Student: The target is a bacterial VOC family protein: MHRSRLCAIVIDVNDLDEGARFWASALGTTVSSTEPPYAWLKGGAGDLMVGVQLVPEPKTAKSRVHLDFESDDIEAEVTRLEQLGARRQQFSDHWWVMEDPFDNEFCVVARDAAEMSGTAATWEA

The starting design is a 93-residue minibinder: NRRLRRRVRQALKYYLYYLKKMIKYRRKILRAIKNGKPPSAETIAQFYKSRKFFYWTLQIYLAFLSRLRRSSRRSSRRSSRRSRRSRRSSRRR

This is the structural model for those sequences.
């Protein structure tokens, strides 16, 4: 008999320190450990660890898996993420498609505050 | 090219870090054997972990370095072509 579980999200980046800082700040946390070529973020995402891994190749194709974030004010959230180094790519109905500094796509999805998880981070205006 | 040169330097630093760790743990293993004692399981594990990450970060360094070399060849080729076009345009004006 054996056991397994999904344990982590790992985001490929082309600069380990820059990538770790961006994603730690985006998630409202800090870097918990660095062991090149990877770094781990404190607190993860629920039961999942979150980290970044240094890779040498540039991103050349659209991601086939991406992260979704929800916000009760997507314009404020996207503005915050831009100040951290993200870029807006495209608005589609109810969400922004964003890119991190390494062209990894992720989305910011509109969500009513009453419907959002109590674990959501709060950002000061 | 500035970003790529920075990434090459960072990757160099990472693999040199693991090279130093490999040497450190190899020395600890050899010292234990010289003193008639088995090296600890932790020391052995740290040696092999350092060796694994040394090769991994070395591959990353070599990949970034190869990209930098290709970028330099393309830049040199482009600069040479632009210089020729500039001279040709000057002569025709």
């Amino acid at each position: 008999m054996h056991r397994s579980r999904l344990c982590a999200i790992v985001i490929d980046v082309n600069d380990l320190d820059e990538g770790a800082r961006f994603w730690a700040s985006a998630l409202g946390t800090t870097v918990s450990s660095t062991e090149p070529p990877y770094a781990w973020l404190k607190g993860g995402a629920g039961d999942l660890m979150v980290g970044v891994q240094l890779v040498p190749e540039p991103k050349t194709a659209k991601s086939r898996v991406h992260l979704d974030f929800e916000s009760d004010d997507i314009e404020a959230e996207v503005t915050r993420l831009e100040q951290l180094g993200a870029r807006r790519q495209q608005f589609s109905d109810h969400w922004w498609v964003m890119e991190d500094p390494f062209d990894n796509e992720f989305c910011v999805v509109a969500r009513d505050a009453a419907e959002m998880s109590g674990t959501a981070a709060t950002w000061e205006a | 090219n500035r970003r790529l040169r920075r990434r090459v330097r960072q990757a160099l630093k990472y693999y040199l870090y693991y090279l130093k760790k490999m040497i450190k743990y190899r020395r600890k293993i050899l010292r234990a054997i010289k003193n008639g004692k088995p090296p600890s399981a932790e020391t052995i594990a740290q040696f092999y972990k350092s060796r694994k990450f040394f090769y991994w970060t070395l591959q990353i360094y070599l990949a970034f370095l190869s990209r930098l070399r290709r970028s330099s060849r393309r830049s040199s080729r482009r600069s040479s072509r632009r210089s020729r076009r500039s001279r040709r345009s000057s002569r025709r004006r």

Where do they meet?

Tutor: Two binder helices lie against target L16, L54 and the loop prolines P36, P37 and P56, with acidic D15, D17 and E35 nearby. All structures and binding effects here are model predictions, not experimental findings.

Student: Binder R67 hydrogen-bonds to the backbone of target P56 and rests on P58. Is R to Q at position 67 predicted to weaken or strengthen binding?

Tutor: Strengthen, so this becomes the working design. Glutamine keeps the backbone bond, and binder Q10 gains one to target D17. The P58 contact appears dispensable.

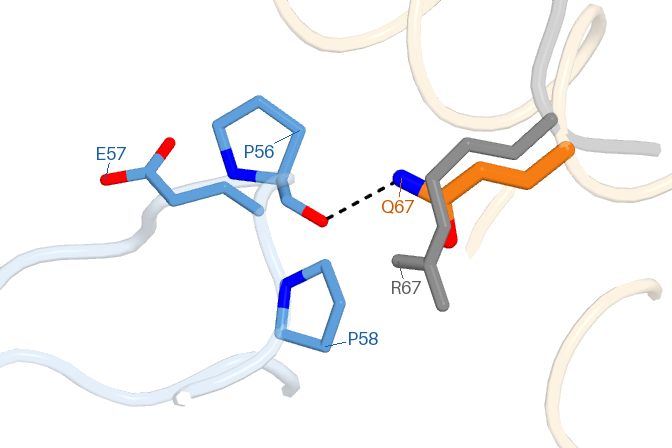
R to Q at position 67 near target P56, E57 and P58, with the old side chain gray, the new orange and the target blue. Throughout, dashed lines are the polar contacts of just the one model drawn; the text follows the consensus of the predictions, so the two can differ.

Student: Binder A63 touches target P56. With A to N at position 63, is the variant predicted tighter or looser than the working design?

Tutor: Neither, so alanine stays. Asparagine also touches P56, while binder Q10 loses its hydrogen bonds.

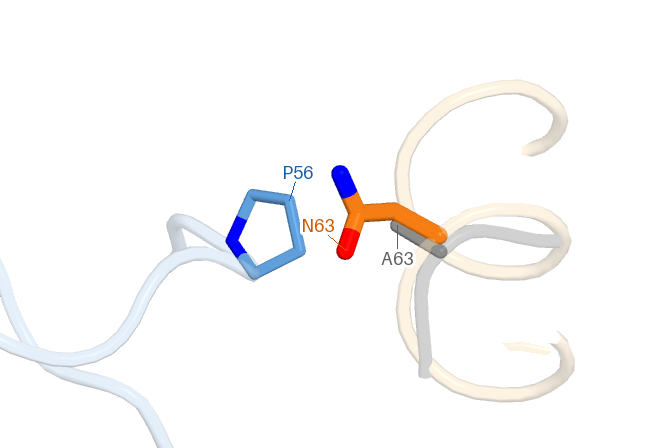
A to N at position 63, beside target P56.

Student: Binder Y14 sits against target L16, P36 and L54, and binder F64 against target N14, L54 and P56. Would you expect Y to P at position 14 with F to M at position 64 to loosen the hold?

Tutor: Yes, greatly; no reliable complex is predicted. Proline disrupts helices and both rings are gone, so either replacement could be responsible.

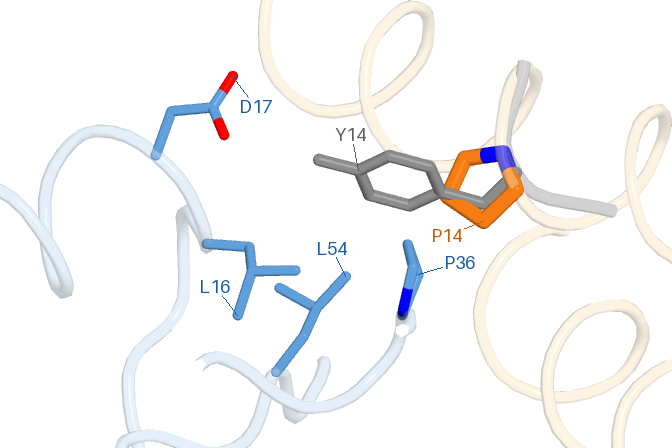
Y to P at position 14, laid onto the earlier pose, with target L16, D17, P36 and L54.

Student: Binder Q10 hydrogen-bonds to target D15, D17 and the L16 backbone; binder L12 makes no lasting contact. Do Q to K at position 10 and L to K at position 12 weaken or strengthen predicted binding?

Tutor: Strengthen, and both are carried forward. K10 forms salt bridges with D15 and D17, and binder T57 reaches target P36. Charge pairing plausibly helps, though K12, still without a stable contact, may contribute.

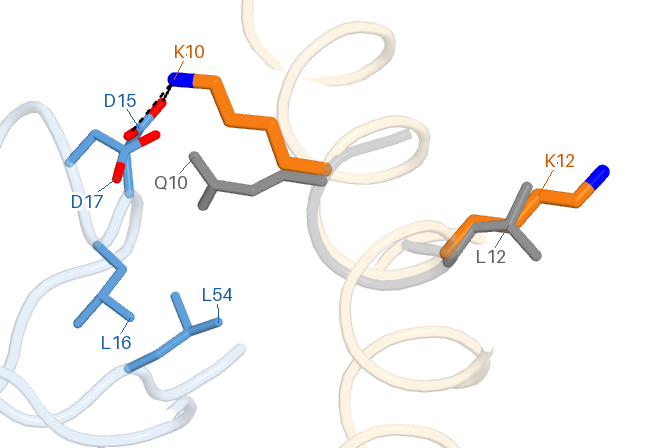
Q to K at position 10 and L to K at position 12, with target D15, L16, D17 and L54.

Student: Binder T57 now touches target P36. Is T to Y at position 57 predicted to bind tighter or looser?

Tutor: Much looser, with no dependable placement on the target. The ring probably lacks room.

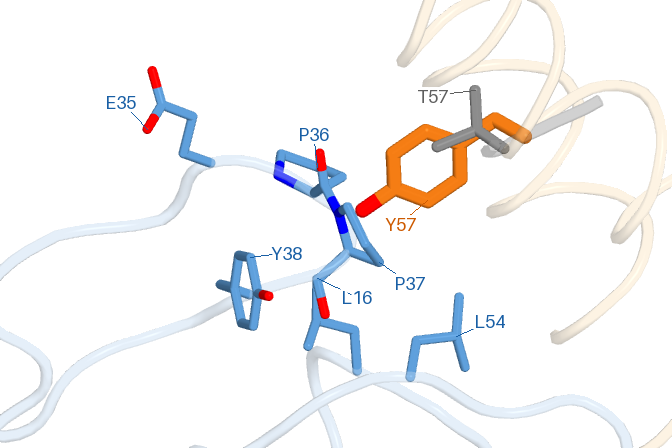
T to Y at position 57, laid onto the earlier pose, with target L16, E35, P36, P37, Y38 and L54.

Student: Binder I60 contacts target P37, L54 and P56, the last two shared with binder F64. Would you expect I to S at position 60 with F to I at position 64 to loosen the hold?

Tutor: Yes, sharply, and the modelled arrangement becomes uncertain. Shrinking both side chains likely leaves this nonpolar patch poorly covered.

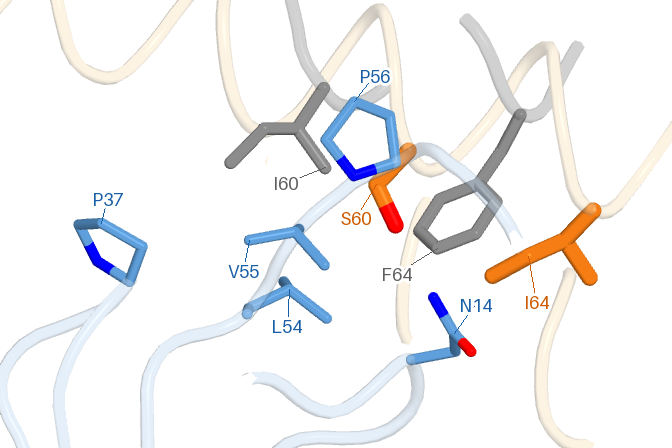
I to S at position 60 and F to I at position 64, with target N14, P37, L54, V55 and P56.

Student: Binder F53 only grazes target E35 and P36. Does F to H at position 53 weaken or strengthen binding?

Tutor: Neither; predicted binding is steady, and phenylalanine stays. Histidine hydrogen-bonds to the P36 backbone and meets target Y38, but these contacts bring no evident gain.

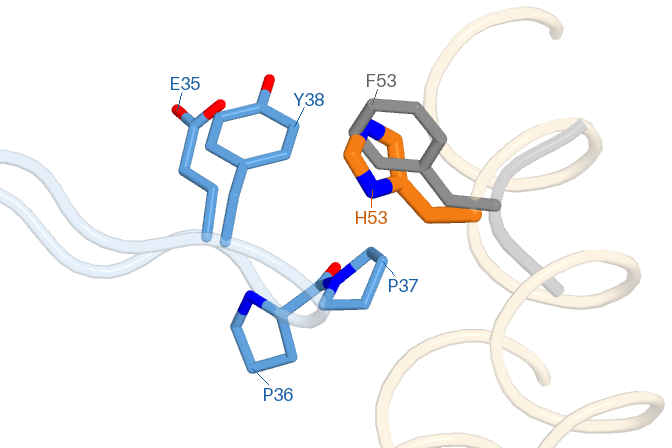
F to H at position 53, with target E35, P36, P37 and Y38.

Student: Back to binder I60, against target P37, L54 and P56. Is I to M at position 60 tighter or looser?

Tutor: Looser, in the prediction. Methionine misses P56, and binder T57 leaves target P36. Shape seems to matter as well as hydrophobicity.

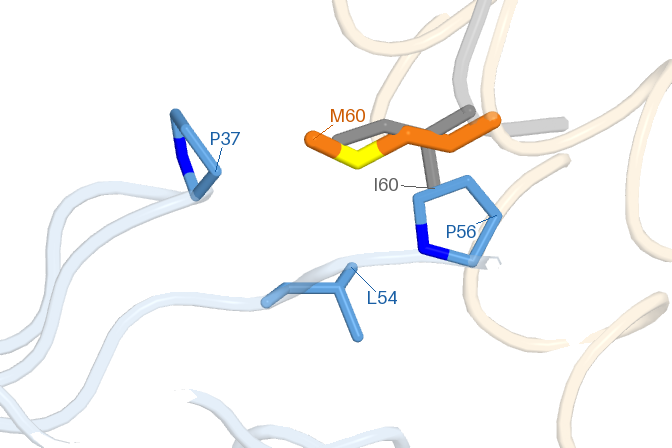
I to M at position 60, with target P37, L54 and P56.

Student: Binder R6 pairs with target D15, and binder Q67 bonds to the target's P56 backbone. Would you expect R to Y at position 6 with Q to E at position 67 to loosen the hold?

Tutor: Yes, predicted binding weakens. Both interactions vanish, as does binder K10's bridge to D15. Tyrosine lacks the charge, and glutamate cannot donate a hydrogen bond to a backbone carbonyl; either could matter.

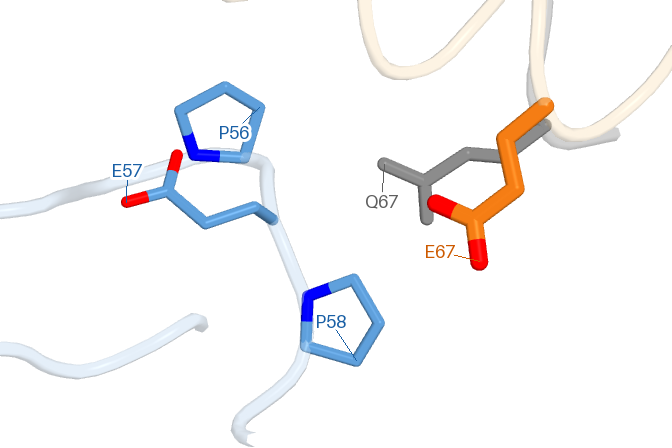
Q to E at position 67, with target P56, E57 and P58.

Student: Binder F64 covers target N14, L54 and P56. Does F to H at position 64 weaken or strengthen predicted binding?

Tutor: It weakens it greatly. Histidine bonds to the N14 backbone but gives up the packing, and binder Y14 loses target L16. New salt bridges to target E18 apparently cannot make up for the nonpolar contact.

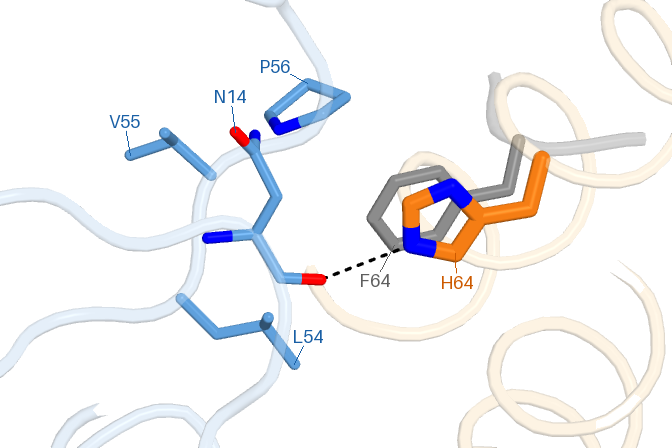
F to H at position 64, with target N14, L54, V55 and P56.

Student: Binder Y18 rests on target P36 and bonds to its backbone, while binder Q67 bonds to that of target P56. With Y to F at position 18 and Q to E at position 67, is the variant tighter or looser?

Tutor: Far looser, as modelled. F18 still touches P36, but both backbone bonds disappear, along with binder Y14's contact with target L16. Losing both donors may explain it.

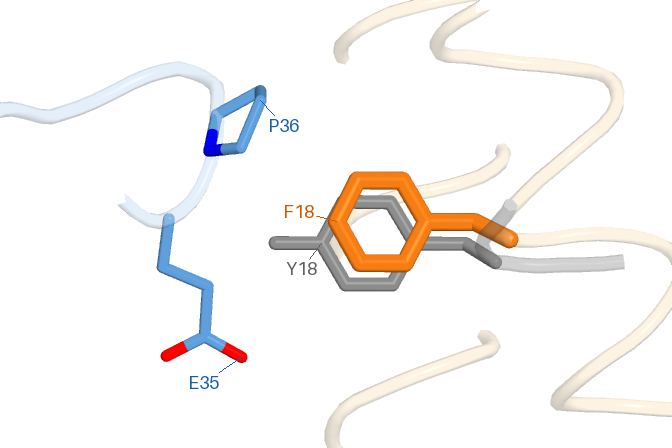
Y to F at position 18, with target E35 and P36.

Student: Binder R6 bridges to target D15, and binder F53 skims target E35 and P36. Would you expect R to L at position 6 with F to L at position 53 to loosen the hold?

Tutor: No, the predicted hold is about the same, and neither is kept. L53 contacts E35 and the bridge disappears. That bridge seems expendable, which casts suspicion on E67 in the earlier pairing with Y6.

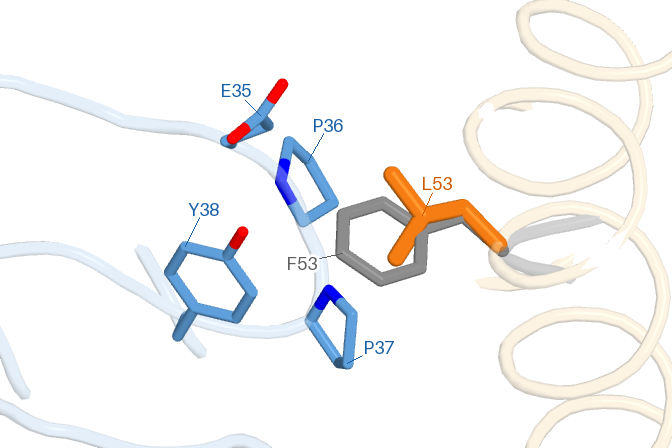
F to L at position 53, with target E35, P36, P37 and Y38.

Student: Binder Y14 lies on target L16, P36 and L54, and binder W56 on target P37 and Y38. Do Y to K at position 14 and W to I at position 56 weaken or strengthen binding?

Tutor: They weaken predicted binding severely, leaving no convincing complex. A charge on that nonpolar patch may be costly, though the tryptophan is lost too.

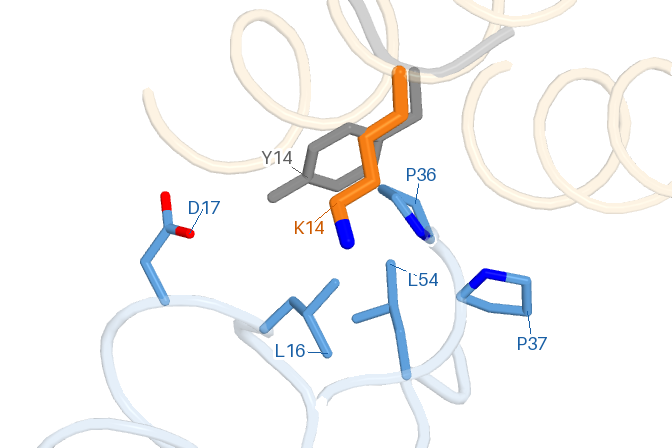
Y to K at position 14, laid onto the earlier pose, with target L16, D17, P36, P37 and L54.

Student: Binder Y18 touches target P36 and bonds to its backbone, and binder W56 meets target P37 and Y38. With Y to W at position 18 and W to Q at position 56, is the variant tighter or looser?

Tutor: Predicted tighter, and it becomes the working design. W18 keeps the P36 interactions and reaches target E35. Q56 retains P37, which binder F53 and T57 now also touch. A larger ring that still donates a hydrogen bond may help, but the replacements share the credit.

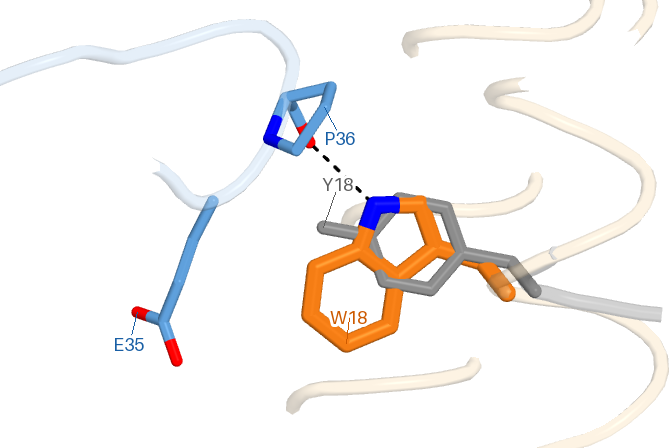
Y to W at position 18, with target E35 and P36.

Student: Binder Y14 still contacts target L16, P36 and L54. Would you expect Y to D at position 14 to loosen the hold?

Tutor: Yes, drastically; no trustworthy binding mode is predicted. This replacement stands alone, and every variant lacking Y14 fares badly, suggesting that the ring anchors the interface.

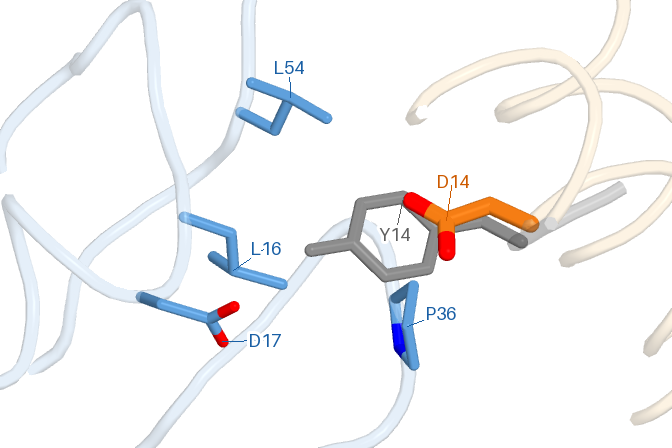
Y to D at position 14, laid onto the earlier pose, with target L16, D17, P36 and L54.

Student: Binder I60 meets target P37, L54 and P56, and binder F64 meets target N14, L54 and P56. Do I to V at position 60 and F to R at position 64 weaken or strengthen predicted binding?

Tutor: Weaken. Valine trades P37 for target V55, arginine bonds to the N14, V55 and P56 backbones, and binder Q67 loses its bond. Again, polar contacts seem a poor substitute for packing.

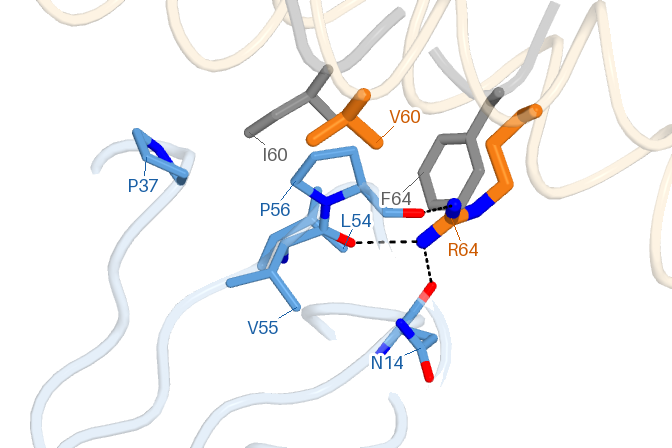
I to V at position 60 and F to R at position 64, with target N14, P37, L54, V55 and P56.

Student: Binder F53 now rests on target P37 and Y38, and binder A63 on target P56. With F to V at position 53 and A to L at position 63, is the variant tighter or looser?

Tutor: Looser, by prediction. Valine hardly reaches the target, and leucine keeps P56. Binder T57 loses target P36 and binder I60 loses P37, so the neighboring packing may be disturbed by either replacement.

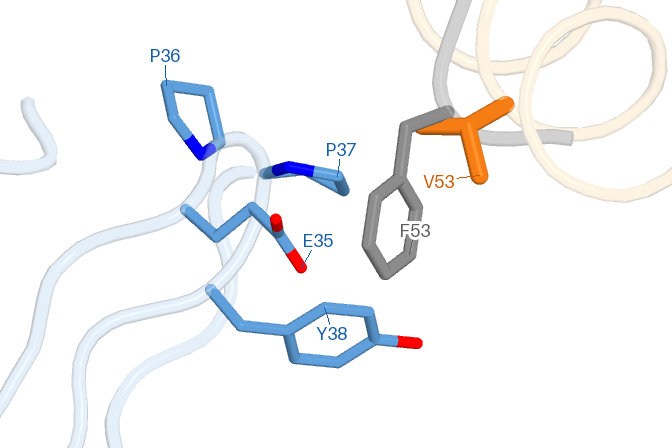
F to V at position 53, with target E35, P36, P37 and Y38.

Student: Which design comes out best?

Tutor: The one carrying K10, K12, W18, Q56 and Q67, with a confidently modelled interface and far stronger predicted binding than the start: NRRLRRRVRKAKKYYLYWLKKMIKYRRKILRAIKNGKPPSAETIAQFYKSRKFFYQTLQIYLAFLSQLRRSSRRSSRRSSRRSRRSRRSSRRR

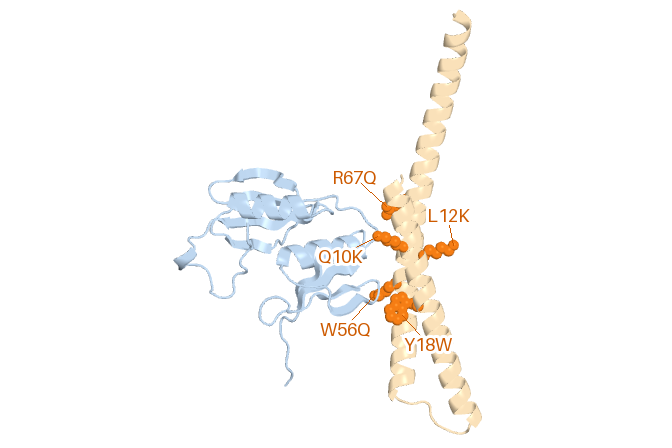
The final complex, with the target pale blue, the binder pale orange and the changed side chains as orange spheres.

Student: So what does this target want?

Tutor: The predictions favor a close nonpolar fit over target L16, L54 and the prolines, supplied by binder Y14, I60 and F64, with a small residue at 57. Around that core they favor hydrogen-bond donors at binder 18 and 67 for the target's backbone, and lysine at 10 facing target D15 and D17. Binder positions 6, 53, 56 and 63 accept some changes. The predictions argue against polar or charged replacements in the core, a bulky ring at 57 and, probably, glutamate at 67.